Student: The target is UPF0102 protein F2658_03100 from Actinomycetota, possibly just one domain of it: MVTKIELGKNGESLIADYLIKKGYEILARNWRIKGGEIDLIALAPNGVIVFVEVKSRSSQAFGHPLEAITPEKQSRLIRLSLAWLLENKKWNHPYRIDCAAVLMSSPPEIDYRAGVI

The starting design is a 65-residue minibinder: MNKIEPFKYTHLGREQEVFLQKNGNSFFVFFKFKKDTYFFEHKSKAEAFSMAHKKVNEVIEEDNQ

Here is the predicted structure of the unmutated complex.
């Protein structure tokens, strides 16, 4: 008998695997500061630092996740990204903010949107 | 992409690097002091810098005590 953990992956792990398959290097997962957290931070093959917001849904009945990014959420994602860039002395490095939606079906469905902010 | 511009600001003989990024019709001015990052947003560039410089003064003065 296998445990539930061995039988599946969460949405963030699926997106990390998706990015790795496309040649990205994962720099950090679930990076936290007082103002919030960033789900994934990756280095794209072209050298751009990519901050990824991951949204998981169990059913398509919840609508399209990428349509719900409010101005307040956008500002928060930008602030968190800039904080990481400063902490890692990469402020002069090109960067991008992406959003990934995962429908946790069988098989999982990924909708990845680059440069959403 | 979005361009982050560095500036230097001096208070009580201590130099603090402060950063600017335009975001649509607003300006973000931000800096890191010790473990914390401080952010200030305003549609006026001058106002965003003024707010950031005031905070720089505060954290430097508290640290010098």
């Amino acid at each position: 008998m296998v445990t539930k953990i061995e039988l599946g992956k969460n949405g963030e792990s699926l997106i990390a695997d998706y990015l790795i398959k496309k040649g990205y290097e994962i720099l950090a997962r679930n990076w936290r500061i007082k103002g919030g957290e960033i789900d994934l931070i990756a280095l794209a093959p072209n050298g751009v630092i990519v901050f990824v917001e991951v949204k998981s849904r169990s059913s398509q009945a919840f609508g399209h996740p990428l349509e719900a990014i409010t101005p307040e959420k956008q500002s928060r994602l930008i602030r968190l990204s800039l904080a990481w860039l400063l902490e890692n002395k990469k402020w002069n490095h090109p960067y991008r903010i992406d959003c990934a939606a995962v429908l946790m079906s069988s098989p999982p469905e990924i909708d990845y949107r680059a440069g959403v902010i | 992409m979005n361009k982050i511009e560095p500036f230097k600001y001096t208070h009580l003989g201590r130099e603090q690097e402060v950063f600017l990024q335009k975001n649509g019709n607003s300006f973000f001015v931000f800096f890191k002091f010790k473990k914390d990052t401080y952010f200030f947003e305003h549609k006026s560039k001058a106002e965003a810098f003024s707010m950031a410089h005031k905070k720089v003064n505060e954290v430097i003065e508290e640290d010098n005590q």

How does it sit on the target?

Tutor: All structures and binding outcomes here are computed, not measured. The binder lays its strands against a target helix. Its F28 touches target I78, F30 meets target L82 and L86, T37 meets target A83, and F39 covers target R79, L82 and A83. Binder I4, P6 and F19 gather around W91 in a target loop, while binder Q21 hydrogen-bonds to target Y95. Each variant is built on the best design so far, the template. Residues are the binder's unless marked as the target's.

Student: E5 has no stable target contact, and K32 grazes target L86 and E87. After E5R+K32F, does the binder bind more or less avidly?

Tutor: Far less avidly, the predictions suggest, with no reliable bound arrangement. Losing the positive charge near target E87 may hurt, but the two replacements can't be separated.

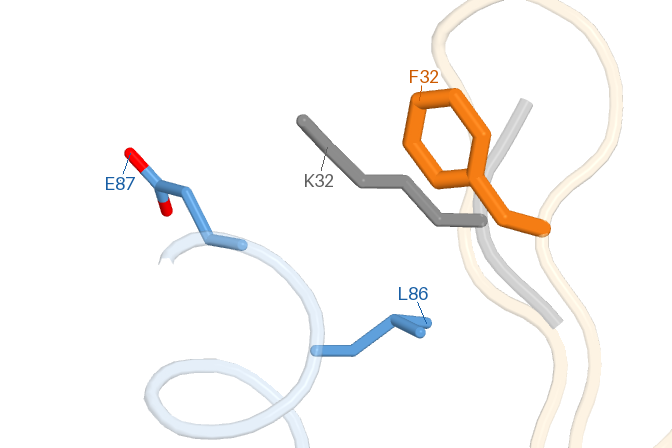
K32F beside target L86 and E87, with the old side chain gray, the new one orange and target residues blue. Each close-up shows one of several predicted models, with close polar atoms joined by dashes; the discussion ignores those that don't recur across predictions.

Student: T37 rests on target A83. What would you expect from T37V?

Tutor: Expect roughly unchanged binding, so the template stays. The similarly sized valine keeps that contact, suggesting that threonine's hydroxyl contributes little.

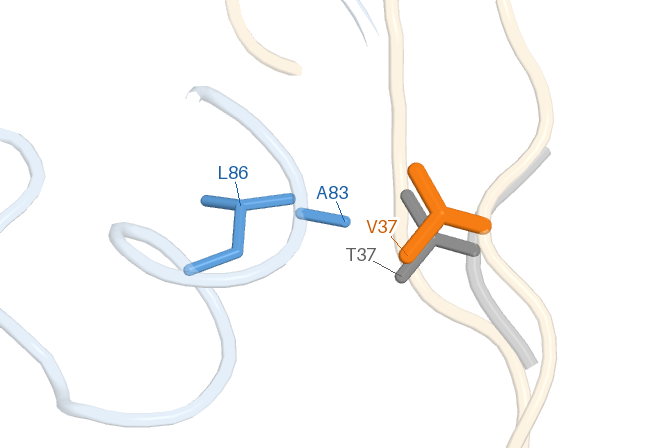
T37V beside target A83 and L86.

Student: F19, on the second strand, lies against target L86 and W91. What consequence does F19H+K32Q have?

Tutor: Predicted binding becomes much weaker, and no convincing complex emerges. Histidine may be too polar for that hydrophobic patch, though K32 also loses its charge.

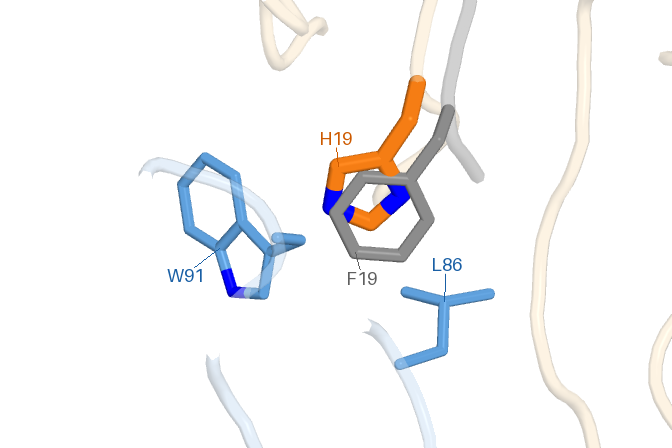
F19H beside target L86 and W91.

Student: Does E17V+F19E undermine what the template does well? Unlike F19, E17 has no consistent target partner.

Tutor: Yes, it badly undermines modelled binding, leaving the binder's placement uncertain. Burying a carboxylate against target L86 and W91 is probably costly, although E17V could contribute.

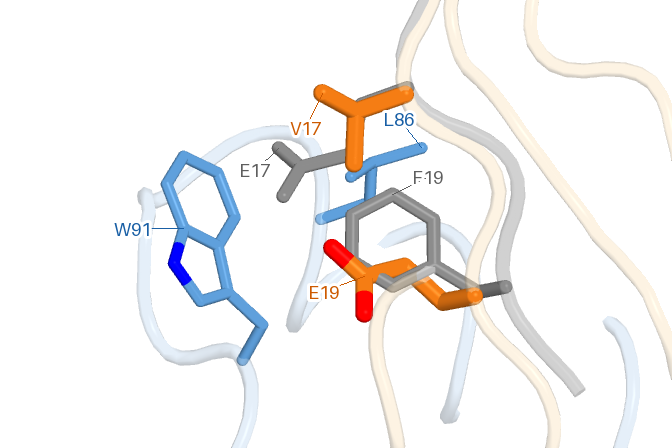
E17V+F19E with target L86 and W91.

Student: Loop residue I4 touches target L82 and W91, and F39 lies along the target helix. Does I4M+F39Y leave binding intact?

Tutor: No, it severely impairs predicted binding. There is no dependable complex to show whether the flexible methionine, the added hydroxyl or both are responsible.

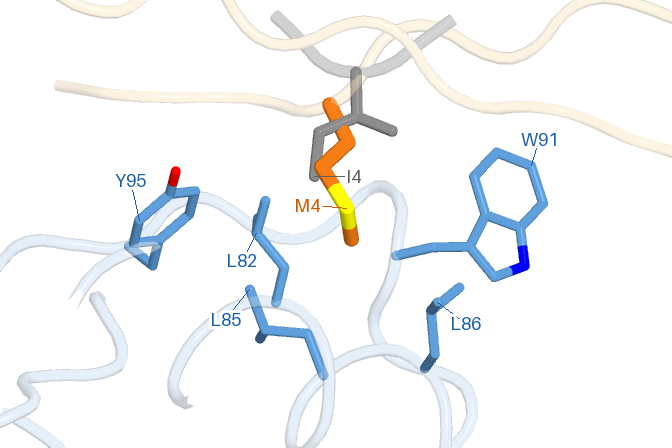
I4M among target L82, L85, L86, W91 and Y95.

Student: Suppose F28G removes the third-strand ring that touches target I78. What happens to binding?

Tutor: Computed binding decreases sharply, and the binder has no clear position. Glycine offers no side chain for packing and tends to destabilize strands, and either effect could matter.

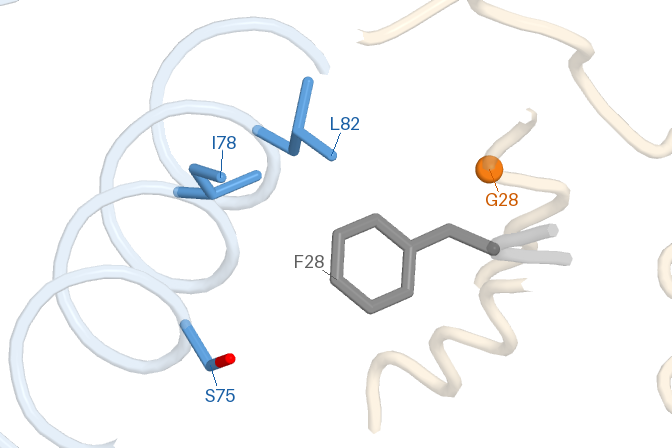
F28G near target S75, I78 and L82.

Student: F19 and F30 share target L86 as a partner. After F19I+F30M, is binding more or less avid?

Tutor: Less avid, by the predictions. I19 still meets target L86 and W91, while M30 reaches target R79, L82, A83 and L86. I4, Q21 and N23 gain contacts with target Y95, L82 and I78 respectively, but F39 loses target L82 and A83. The original rings may simply fit better, even though the variant touches new places.

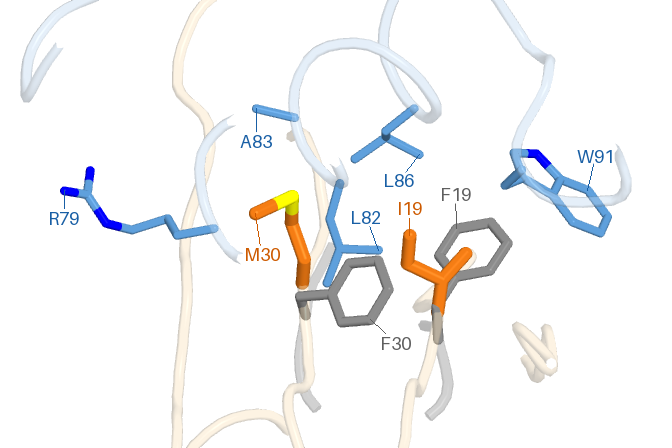
F19I+F30M with target R79, L82, A83, L86 and W91.

Student: What would you expect from F19R+K32E, changing the ring on target W91 and the lysine near target E87?

Tutor: Expect much weaker binding, with no trustworthy docking. Both replacements could hurt: arginine brings charge to a hydrophobic patch, and glutamate may repel target E87.

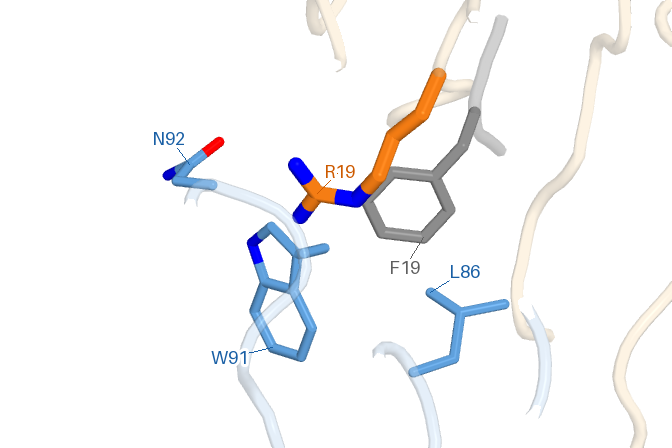
F19R near target L86, W91 and N92.

Student: M1 has no lasting target contact, and D36 only brushes target K34. What consequence does M1P+D36E have?

Tutor: Predicted binding becomes stronger, and this becomes the template. P1 settles against target Y95, while E36 still only brushes target K34. Proline against an aromatic ring is a plausible gain, but neither replacement appears alone.

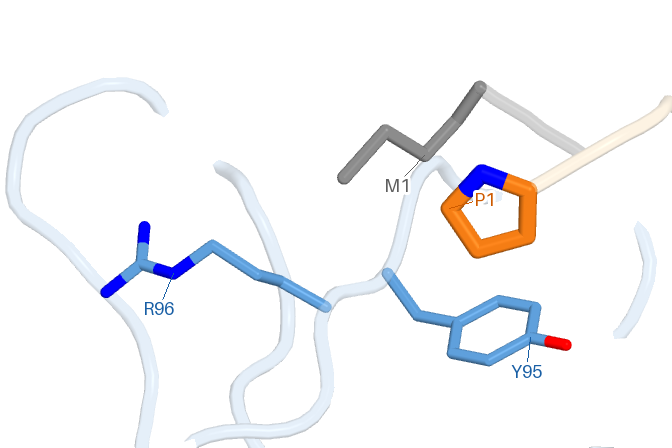
M1P near target Y95 and R96.

Student: I4 meets target L82 and W91, whereas F31 hardly reaches target L86. Does I4V+F31Y undermine the template?

Tutor: Yes, modelled binding falls. The shorter V4 keeps target W91 but loses target L82, and Y31 remains marginal. Q21 picks up target L82, and N2 replaces P1 against target Y95. Either replacement might explain the decline.

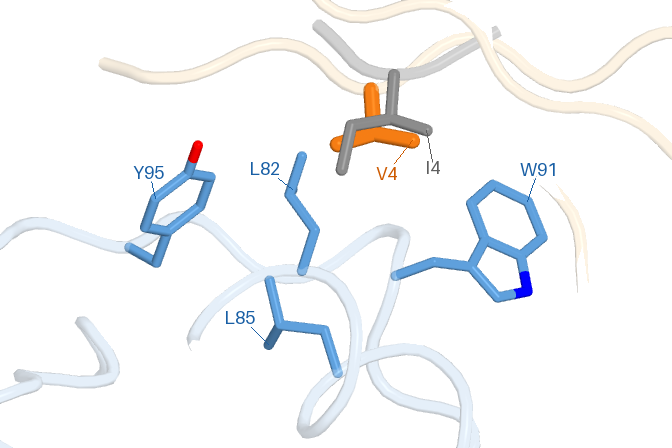
I4V among target L82, L85, W91 and Y95.

Student: Q21 hydrogen-bonds to target Y95, and F31 skims target L86. Does Q21I+F31R leave binding intact?

Tutor: No, predicted binding is greatly impaired, with no credible bound structure. Isoleucine's side chain cannot make that hydrogen bond, and arginine might disturb the binder's own packing.

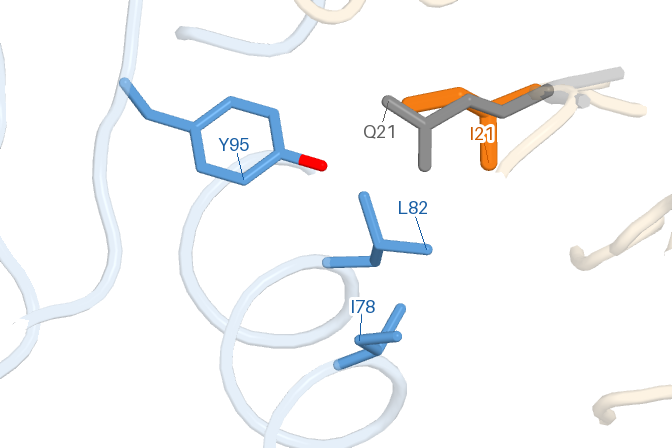
Q21I near target I78, L82 and Y95.

Student: What happens with F31Y alone, at that faint contact with target L86?

Tutor: Computed binding decreases, so F31Y carries a cost without I4V. Y31 still skims target L86, and N2 again takes target Y95 from P1. The local contact doesn't explain the loss, so the effect may be indirect.

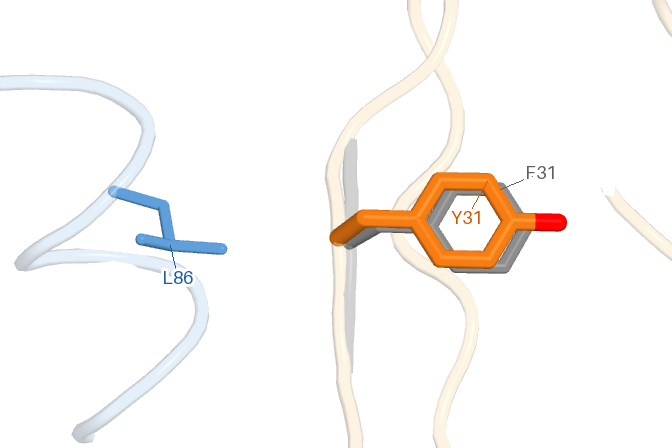
F31Y beside target L86.

Student: P6, on the first strand, sits against target W91, and E36 grazes target K34. After P6L+E36L, is binding more or less avid?

Tutor: Less avid, the predictions indicate. Neither leucine holds a target contact. Losing proline's fit against target W91 seems a likely cause, though E36L may share the blame.

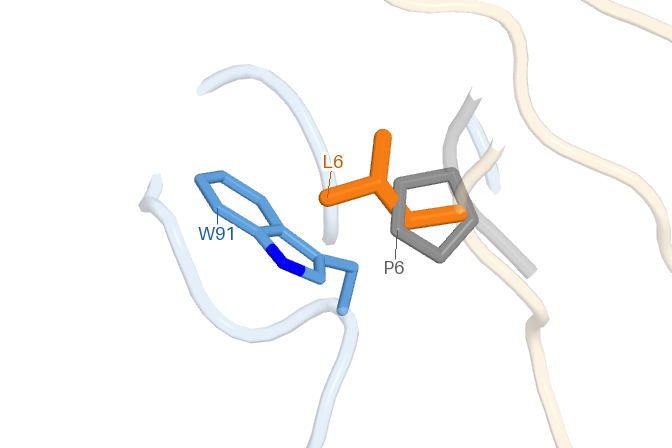
P6L near target W91.

Student: Loop residue K3 has no regular target partner, and K32 only just reaches target L86 and E87. What would you expect from K3P+K32R?

Tutor: Expect stronger binding, probably, and both replacements join the template. R32 presses against target L86 and E87, forming a salt bridge with the latter. Arginine's reach and broad charged tip seem to suit that spot. P3 makes no stable target contact but might stiffen the loop, so the credit remains unassigned.

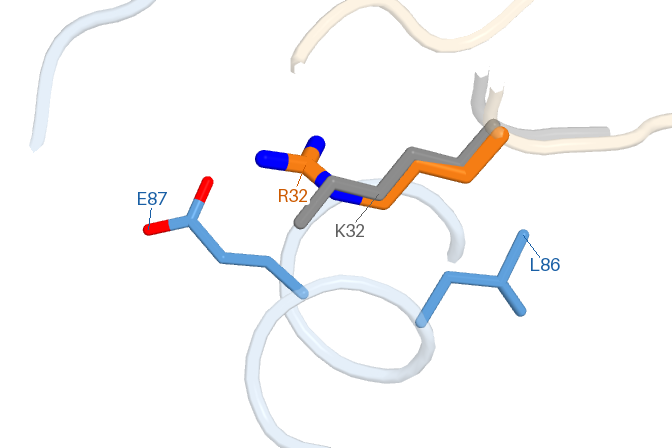
K32R beside target L86 and E87.

Student: In this template F28 touches target I78 and R79, and F39 covers target R79, L82 and A83. What consequence does F28L+F39D have?

Tutor: Modelled binding becomes much weaker. L28 meets target L82, and N23 loses its contact with target I78. D39 forms a salt bridge with target R79 but no longer covers target L82 and A83. The charge pair apparently cannot repay the lost hydrophobic packing.

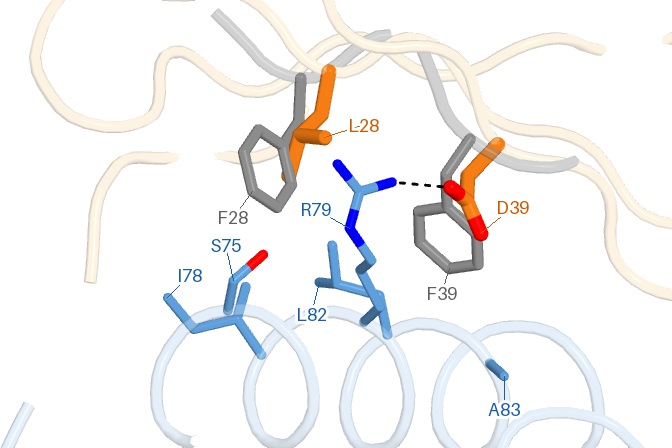
F28L+F39D with target S75, I78, R79, L82 and A83.

Student: I4 and F19 both lean on target W91. Does I4V+F19R undermine the template?

Tutor: Yes, severely, in the predictions, and no well-defined complex remains. Shortening one hydrophobic side chain and putting a charge on the other probably breaks up that cluster.

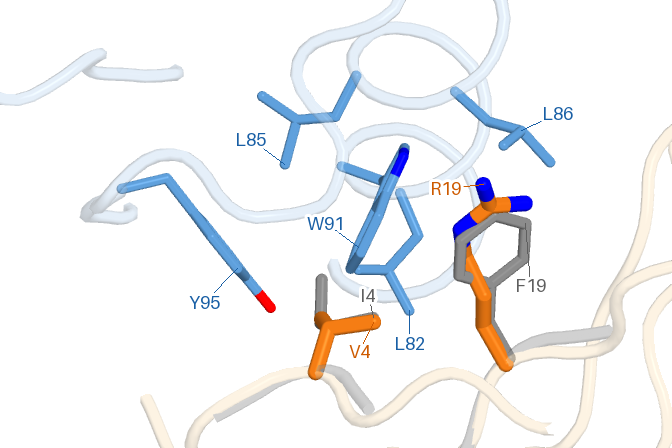
I4V+F19R among target L82, L85, L86, W91 and Y95.

Student: F19 covers target L86 and W91, and R32 pairs with target E87. Does F19I+R32Y leave binding intact?

Tutor: No, computed binding suffers greatly, and the binder cannot be placed reliably. Tyrosine cannot keep the salt bridge, which may compound the loss of the ring at position 19.

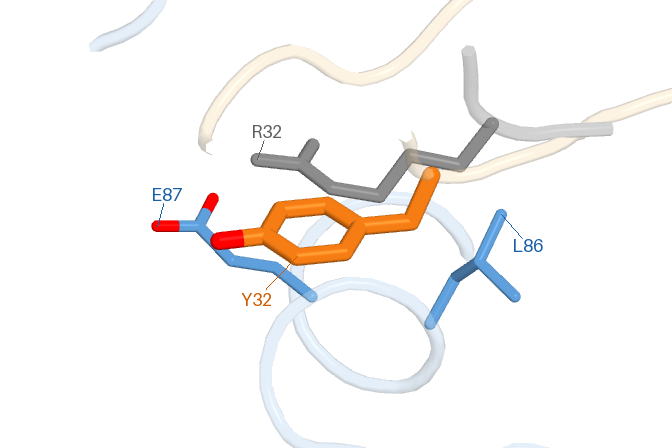
R32Y beside target L86 and E87.

Student: Suppose F28L comes alone, replacing the ring against target I78 and R79. What happens?

Tutor: Predicted binding increases, and F28L enters the template. L28 only grazes target I78 and L82, and N23 loses target I78, so the contacts don't explain the gain. The result does point to F39D as the damaging half of F28L+F39D.

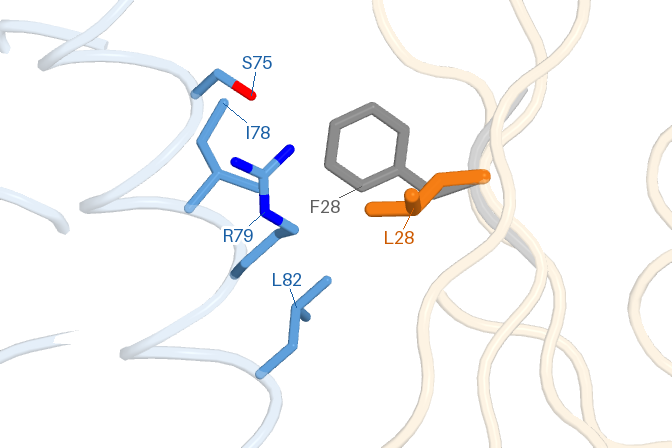
F28L near target S75, I78, R79 and L82.

Student: F31 still makes only glancing contact with target L86. After F31M, is binding more or less avid?

Tutor: Less avid, as modelled. M31 is just as peripheral, but neighboring R32 loses its packing against target L86. Taken with F31Y, this suggests that phenylalanine helps hold other interface residues in position.

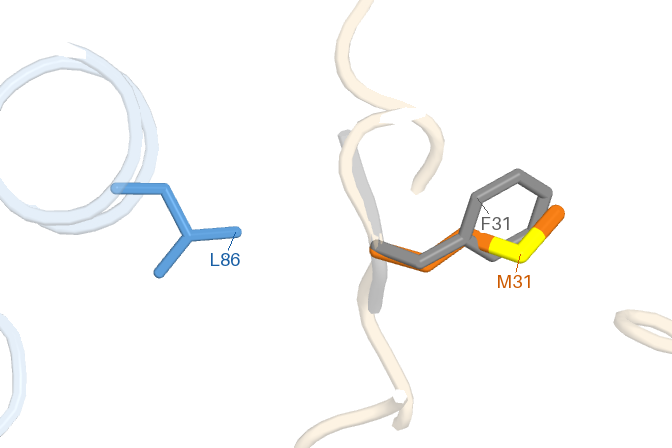
F31M beside target L86.

Student: Which design comes out best overall?

Tutor: The one carrying M1P+K3P+F28L+K32R+D36E, predicted to bind far better than the start, with a confidently modelled interface: PNPIEPFKYTHLGREQEVFLQKNGNSFLVFFRFKKETYFFEHKSKAEAFSMAHKKVNEVIEEDNQ

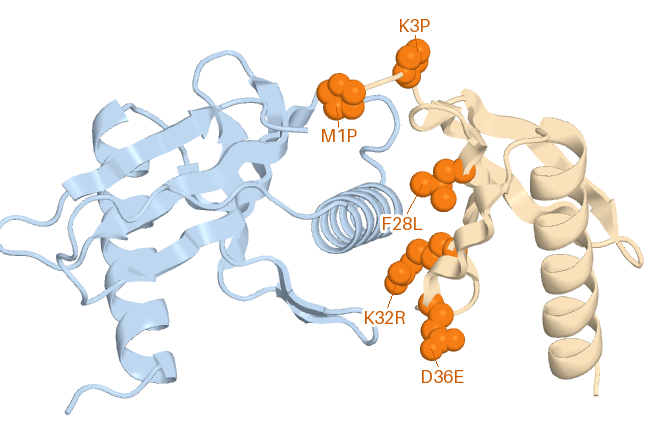
The whole final complex, with the target pale blue, the binder pale orange and side chains that differ from the start as orange spheres.

Student: So what does this target want from a binder?

Tutor: The predictions favor hydrophobic cover for target L82, A83, L86 and W91. That means isoleucine at 4, proline at 6 and phenylalanines at 19, 30 and 39, with either threonine or valine at 37. Around this core, they favor R32 pairing with target E87, Q21 hydrogen-bonding to target Y95, and P1 resting against that same tyrosine. Many of these preferences come from paired replacements, so they are tentative. Single replacements favor leucine over phenylalanine at 28, and phenylalanine over tyrosine or methionine at 31, although both favored residues scarcely touch the target.

The predictions argue against polar or charged side chains at 19, glycine at 28 and giving up the positive charge at 32. They also disfavor aspartate at 39, even though it gains a salt bridge.